# Mutations in a minibinder designed against PaaD

A lone isoleucine, set on a strand amid small residues and arginines, marks the site studied on the phenylacetic acid degradation protein PaaD from Agromyces.

Target sequence: MTDAATEPAINREMMQRDRAAAWLGLVVERDDPGHAVVSMVVREEMTNGFGITHGGIVFALADTAFAISCNEDERVTVAAGADIAFLKSTVPGQTLTATAVRRTRSGRTGLYDVSVVDEHGEAVAEFRGRSISTNRTF

Starting binder sequence: GLTEEERELFRFAYEGMLRSLDALEEIVKKLPKKDRKRLMKELKRLRKNFRKRLKNLDKVSLEEDDQSIDDYFDFYFDVIEKSQ

Folding the sequences together gives this model.
């Protein structure tokens, strides 16, 4: 059995202080340059007035996967913009998995696609993030 | 040359920086005179540079892009630190 504590970059400085990610209960499954996988279990307090997962929560999950994937080097890279399409509602108890992959990176800018699926692999949301790398380092 | 996807990325970033410079200008106008004059000069230089880049996205080298982004963030953080 592989010791998850020895996985490179999963416990990155950017994630150590992310109180929002901690509150969401996010688990980083993969943290490779331009490729991140993050999962989350939907809780009762994450629902909207219809009893389904709040769209803002789904966005936060996807945004976190995007943030991890686009921070590929020593430069602090931040979101310059994002779009999301919500494809299917989810409910408490479901496990959502966001997979972020680099589509294009040129100079200081990048474009990343994030697919969010449920525990059956069915599409929940599609997210596209545009990043910009700052001159600050971690 | 840039692909169309890359061109859109650069356009989006530079347009965002120009909007940010407009907001930062309002902060700079409220700073003490000694900082205000220097920072307004740099702001105008950055604005001119990014407007030029938007007019001809394909002619900018990655090295020049890298330097322009550094200059923007140097300015951004300088303004924020002075406003505290």
């Amino acid at each position: 059995m592989t010791d998850a504590a020895t996985e490179p970059a999963i416990n990155r400085e950017m994630m150590q202080r992310d109180r929002a990610a901690a509150w969401l209960g996010l688990v980083v499954e993969r943290d490779d340059p331009g490729h991140a996988v993050v999962s989350m279990v939907v809780r009762e307090e994450m629902t909207n007035g219809f009893g389904i997962t709040h769209g803002g929560i789904v966005f936060a999950l996807a945004d976190t996967a995007f943030a991890i994937s686009c921070n590929e080097d020593e430069r602090v890279t931040v979101a310059a913009g994002a779009d999301i399409a919500f494809l299917k509602s989810t409910v408490p108890g479901q496990t959502l998995t966001a997979t972020a992959v680099r589509r294009t990176r040129s100079g200081r800018t990048g474009l990343y696609d994030v697919s969010v699926v449920d525990e059956h692999g069915e599409a929940v949301a599609e997210f596209r993030g545009r990043s910009i790398s700052t001159n600050r380092t971690f | 040359g840039l692909t169309e996807e890359e061109r859109e990325l650069f356009r989006f970033a530079y347009e965002g920086m120009l909007r940010s410079l407009d907001a930062l200008e309002e902060i700079v106008k409220k700073l003490p005179k000694k900082d205000r004059k220097r920072l307004m000069k740099e702001l105008k230089r950055l604005r001119k540079n990014f407007r030029k880049r938007l007019k001809n996205l394909d002619k900018v080298s990655l090295e020049e892009d890298d330097q322009s982004i550094d200059d923007y963030f140097d300015f951004y953080f300088d303004v924020i630190e002075k406003s505290q």

All structures and binding effects below were estimated by a prediction model, and none was measured.

The 84-residue binder laid helix 1 across the target's strands, while helix 3 reached the loops bearing target Arg75, Arg108 and Arg136. Both helices touched the isoleucine, target Ile132. Each design mutated the working design, meaning the highest-ranked binder up to that point.

## 1. Phe10Ser + Asp70Gln

In helix 1, Phe10 rested against target Ser106 and Thr109. In helix 3, Asp70 formed salt bridges with target Arg75 and Arg108 and a backbone hydrogen bond with Asn135. The design ranked far lower and could not be placed reliably. Losing the negative charge may have hurt, although this pair did not separate the mutations' effects.

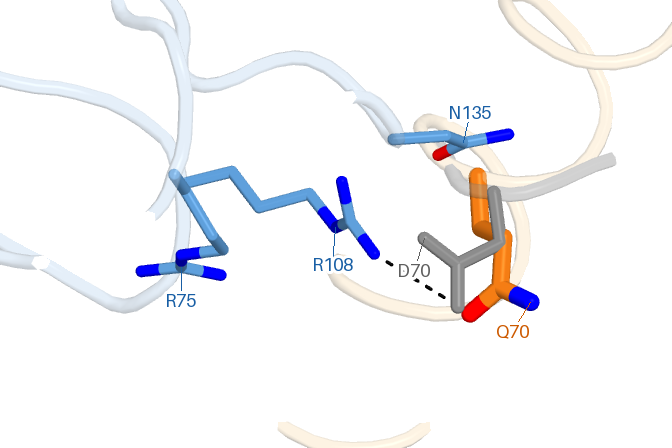
Asp70Gln near target Arg75, Arg108 and Asn135, with the old side chain gray, the new one orange and target residues blue. Only one of the repeated predictions is pictured each time, with dashes for its possible hydrogen bonds; only those that persist from model to model count as bonds in the text.

## 2. Asp70Glu + Phe77Tyr

The arginine-bound Asp70 was lengthened, and Phe77, which lay against target Arg136, gained a hydroxyl. Predicted binding was greatly reduced, with no dependable pose. Preserving charge and aromaticity was insufficient, suggesting that exact geometry mattered at one or both positions.

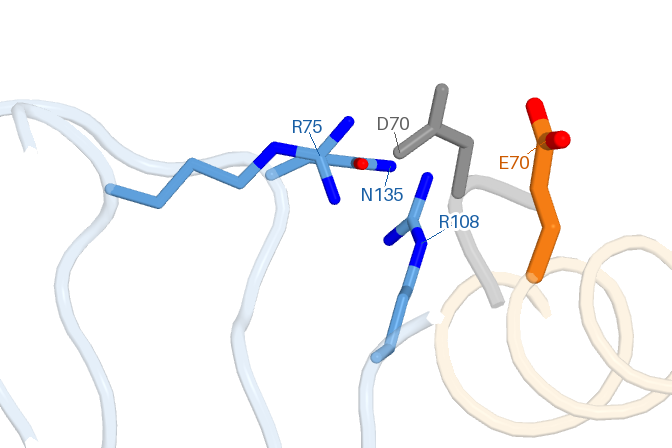
Asp70Glu beside target Arg75, Arg108 and Asn135.

## 3. Phe73Trp

Phe73 in helix 3 covered target Ile132 and Thr134. Enlarging its ring was strongly disfavored by the calculation in the starting sequence. No trustworthy complex emerged, so contacts could not explain the result.

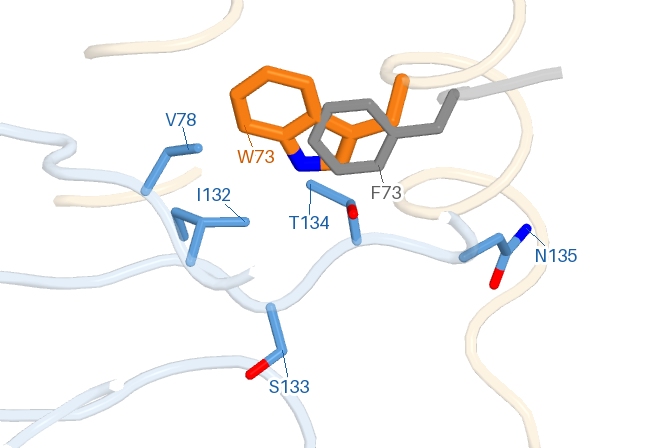
Phe73Trp with target Val78 and Ile132 through Asn135.

## 4. Phe77Leu + Glu81Val

Phe77 contacted target Arg136, while Glu81, a turn further along helix 3, had no steady partner. The pair was predicted to be highly deleterious and left the binder's placement uncertain. Leucine lacks the flat aromatic face that suits an arginine, which may have contributed.

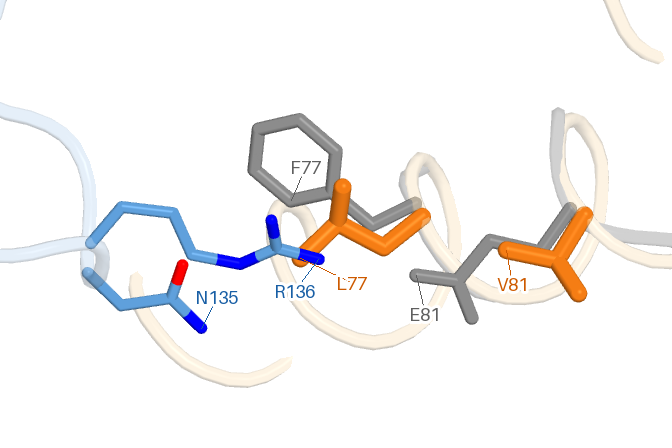
Phe77Leu + Glu81Val laid onto the earlier pose, near target Asn135 and Arg136.

## 5. Asp66Asn + Asp74Ser

On helix 3, Asp66 formed a salt bridge with target Arg108, and Asp74 hydrogen-bonded to target Asn135. The variant ranked higher and became the working design.

Asn66 settled against target Gly107 and Arg108 and hydrogen-bonded to the latter's backbone. Ser74 kept a bond to target Asn135, while binder Asp70 lost its own. Neutral polar groups, which can both donate and accept hydrogen bonds, may have suited these loops, but neither mutation could be credited alone.

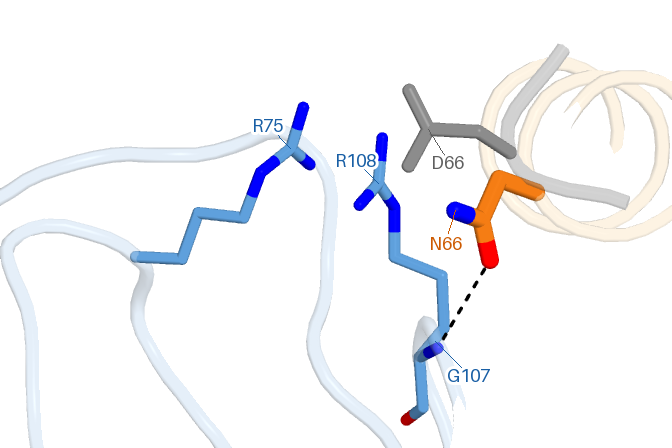
Asp66Asn beside target Arg75, Gly107 and Arg108.

## 6. Phe10Ser

The Phe10 ring, lying on target Ser106 and Thr109, was now replaced without a second mutation. Predicted binding improved, and Ser10 was carried forward.

The serine made no steady contact, but binder Ala13 now reached target Ile132. Removing bulk may have let helix 1 sit closer. This also cast suspicion on Asp70Gln in design 1, although the background differed.

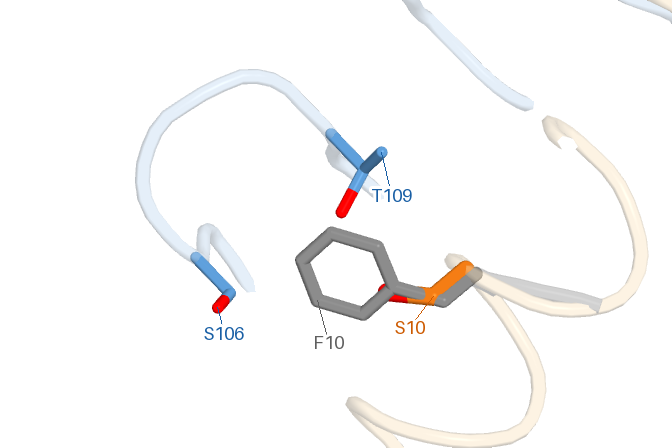
Phe10Ser next to target Ser106 and Thr109.

## 7. Glu5Pro + Phe77Trp

Glu5, early in helix 1, touched and hydrogen-bonded to target Thr104, and Phe77 met target Arg136. The design ranked lower and was set aside. Pro5 only grazed target Thr104, whereas Trp77 retained target Arg136 and added a hydrogen bond to Asn135. The loss at position 5 may have outweighed that addition.

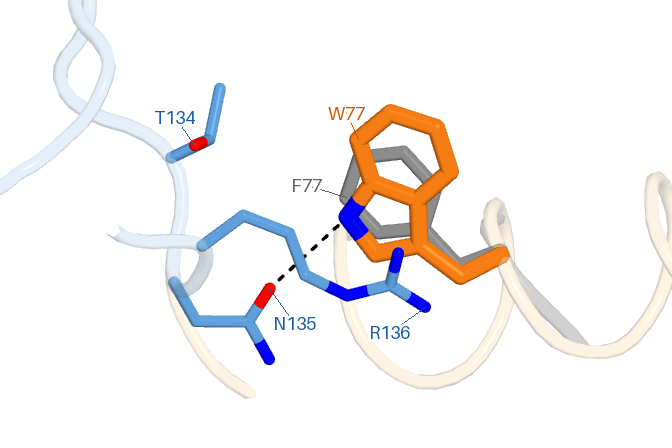
Phe77Trp with target Thr134, Asn135 and Arg136.

## 8. Phe77Leu + Glu81Arg

Both residues now engaged target Arg136, Phe77 through packing and Glu81 through a salt bridge. The calculation strongly disfavored their replacement and gave no reliable pose. Removing the ring while placing a positive charge near an arginine plausibly undermined both interactions.

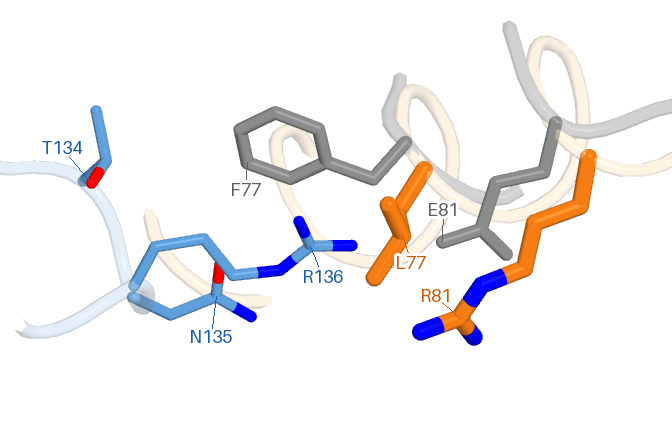
Phe77Leu + Glu81Arg superimposed on the earlier pose, near target Thr134 through Arg136.

## 9. Asn66Tyr + Phe73Ile

Asn66 touched target Arg108 and bonded to its backbone, while Phe73 lay over target Ile132 and Thr134. Predicted binding was sharply reduced, and the interface was unresolved. Tyrosine may have crowded the loop, or the branched isoleucine may have covered the strand poorly.

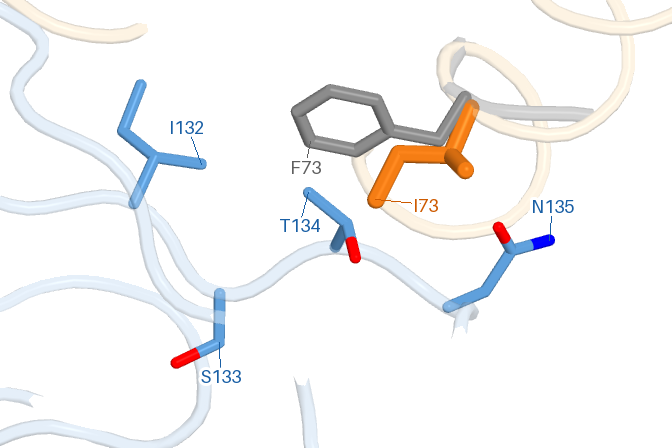
Phe73Ile laid onto the earlier pose, with target Ile132 through Asn135.

## 10. Phe73Gln + Ser74Asp

Phe73, on target Ile132 and Thr134, became polar, and Ser74, bonded to target Asn135, reverted to aspartate. This design ranked far lower, without a credible docking position. Glutamine was probably a poor partner for the nonpolar isoleucine, though the restored charge could also have contributed.

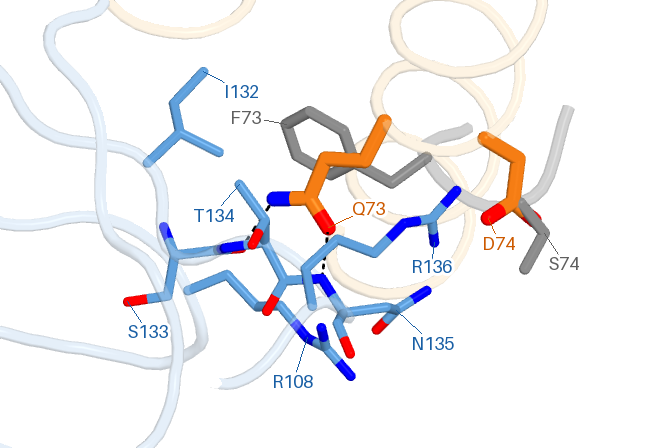
Phe73Gln + Ser74Asp with target Arg108 and Ile132 through Arg136.

## 11. Ala13Val

Ala13 in helix 1 touched target Ile132. The mutation was predicted to be neutral and was not retained. Val13 met target Thr109 instead, binder Ile69 replaced binder Met17 against target Ile132, and binder Glu6 left target Ser106. These gains and losses apparently offset each other.

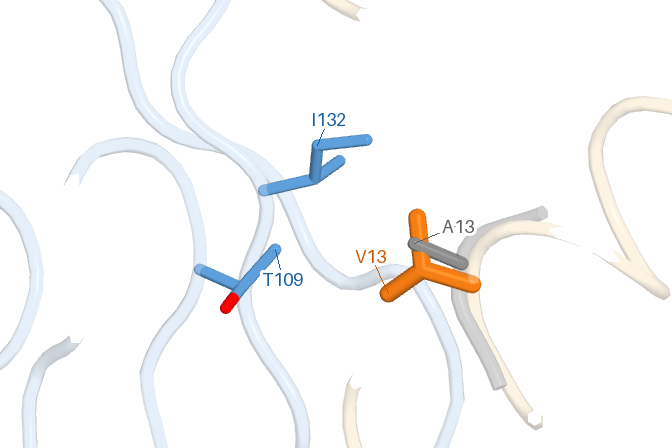
Ala13Val near target Thr109 and Ile132.

## 12. Glu6Gln + Phe73Trp

Glu6 in helix 1 leaned on target Ser106, and Phe73 on target Ile132 and Thr134. The pair was favored by the calculation and entered the working design.

Gln6 kept its predecessor's contact and hydrogen-bonded to target Thr104 and the Arg105 backbone. Trp73 extended the ring's coverage to target Val78 and Asn135 and bonded to the Ser133 backbone. Elsewhere, binder Glu5 gained packing with target Arg103, and binder Asn66 lost its backbone bond.

Both new side chains carry hydrogen-bond donors that the old ones lacked, a possible source of the gain. Since Phe73Trp alone ranked far lower in design 3, its effect appeared to depend on Gln6 or the mutations adopted in between.

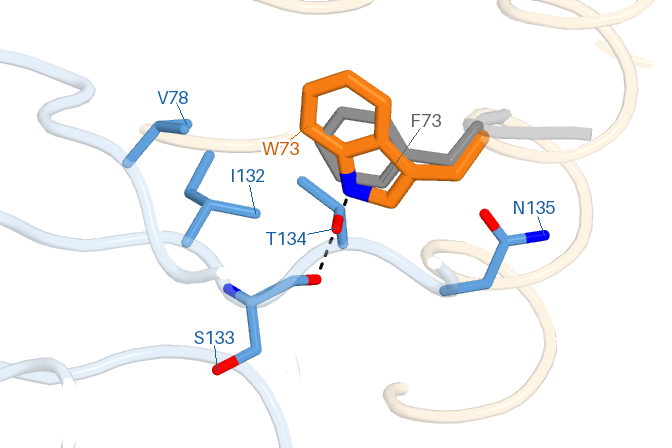
Phe73Trp among target Val78, Ile132, Ser133, Thr134 and Asn135.

## 13. Phe77Asp

Phe77, resting against target Arg136, was exchanged for an acid. The mutation was predicted to be strongly deleterious, even though Asp77 formed a salt bridge with that arginine. Binder Asp70 gained hydrogen bonds to target Asn135 but lost Arg75, and binder Trp73 lost target Val78. A charge pair seemingly could not replace the ring's packing.

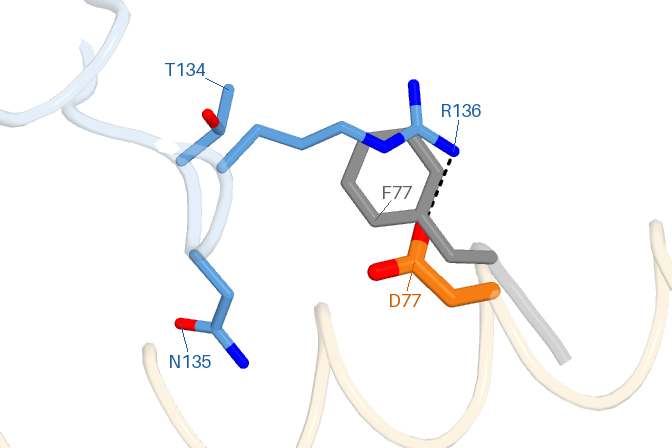
Phe77Asp beside target Thr134, Asn135 and Arg136.

## 14. Gln6Tyr + Trp73His

Gln6 bonded to target Thr104 and Arg105, while Trp73 spanned target Val78 and Ile132 through Asn135. The variant ranked far below the working design and had no well-defined pose. Histidine's smaller nonpolar surface, the missing glutamine amide or both may have been responsible.

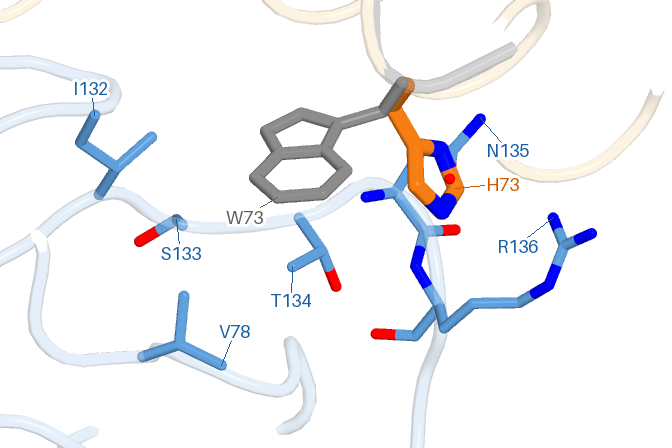
Trp73His overlaid on the earlier pose, with target Val78 and Ile132 through Arg136.

## 15. Gln6Tyr + Phe12Asp

Gln6 engaged target Thr104 through Ser106, and Phe12, also in helix 1, covered target Ala80, Gly81 and Arg130. Predicted binding was much reduced.

Tyr6 touched target Ser106 without the former hydrogen bonds, and Asp12 made only a salt bridge with target Arg130. Binder Ala13 and Met17 lost target Ile132, although binder Leu62, Asn66 and Ile69 gained contacts. Helix 1 had probably become less well seated.

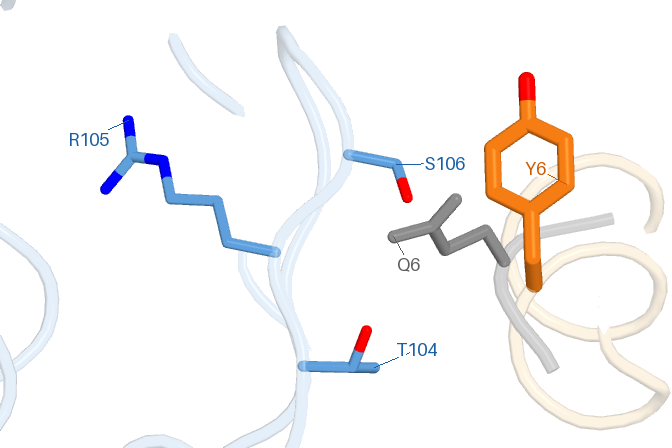
Gln6Tyr alongside target Thr104, Arg105 and Ser106.

## 16. Leu9Phe + Ile69Leu

Leu9 of helix 1 nestled among target Thr109, Gly110, Leu111 and Arg130, and Ile69 of helix 3 touched target Arg108. The pair was heavily disfavored by the calculation, and no convincing complex formed. Both positions stayed hydrophobic, so size or shape was the likelier problem.

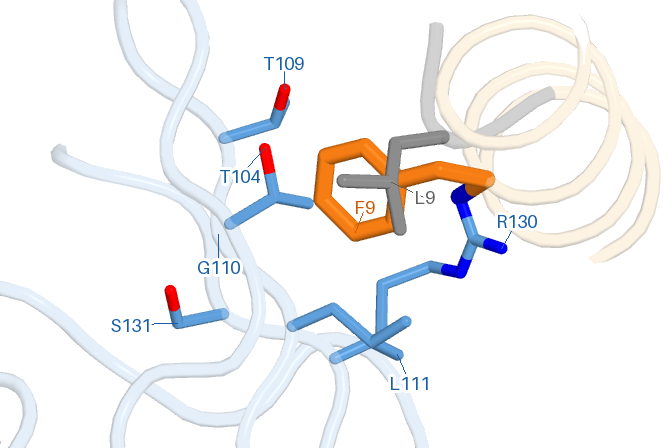
Leu9Phe among target Thr104, Thr109, Gly110, Leu111 and Arg130.

## 17. Trp73Val + Ser74Leu

Trp73 covered the patch around target Ile132 and bonded to the Ser133 backbone, while Ser74 bonded to target Asn135. The design ranked far lower, with its orientation uncertain. Neither new side chain can hydrogen-bond, and valine presumably left much of the patch bare.

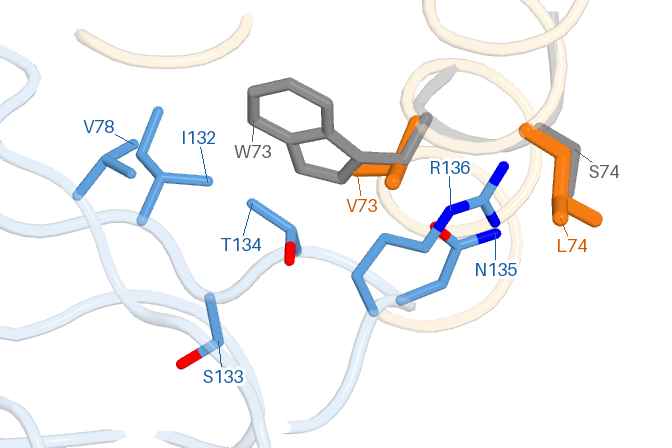
Trp73Val + Ser74Leu laid onto the earlier pose, near target Val78 and Ile132 through Arg136.

## 18. Ser10Gln

Ser10 only brushed target Thr109. Predicted binding was essentially unchanged, and serine was kept. Gln10 found no lasting partner, perhaps because its flexible polar chain could turn toward solvent more readily than the original ring.

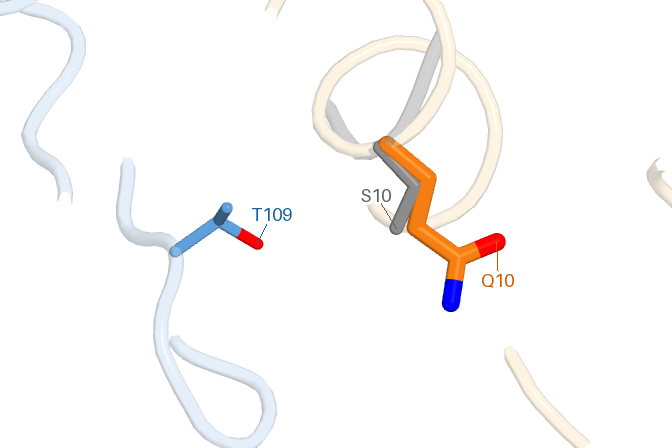
Ser10Gln near target Thr109.

## What the predictions favored

Design 12 was the best overall and ranked far higher than the start, with a confidently predicted interface. It carried Glu6Gln + Phe10Ser + Asp66Asn + Phe73Trp + Asp74Ser.

Final binder sequence: GLTEEQRELSRFAYEGMLRSLDALEEIVKKLPKKDRKRLMKELKRLRKNFRKRLKNLDKVSLEEDNQSIDDYWSFYFDVIEKSQ

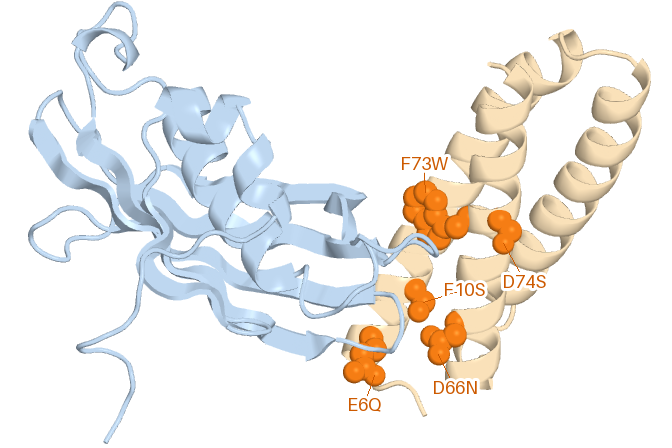
The final complex, with the target pale blue, the binder pale orange and side chains that differ from the start as orange spheres.

On helix 1, the predictions favored hydrophobic coverage of the strands: Leu9 by target Gly110 and Leu111, Phe12 over target Ala80 and Gly81, and Ala13 and Met17 at target Ile132. Valine was tolerated at position 13. At the polar end, binder Glu5 paired with target Arg103, and the Gln6 amide bonded to target Thr104 and Arg105. Position 10 did better with a polar side chain than with phenylalanine.

On helix 3, they favored large aromatic rings at position 73, over target Ile132, and position 77, against target Arg136. Phenylalanine was retained at 77, while tryptophan at 73 was favored only alongside other mutations. Neutral Asn66 and Ser74 lined the target's loops, Ile69 lay against target Arg108, Asp70 bridged target Arg75 and Arg108, and Glu81 paired with target Arg136.

The calculations argued against trading Phe77, and possibly Phe12, for an acid, even when a salt bridge resulted. They also disfavored designs that shrank position 73, altered Asp70, enlarged Leu9 or put tyrosine at position 6, although those warnings came only from paired mutations.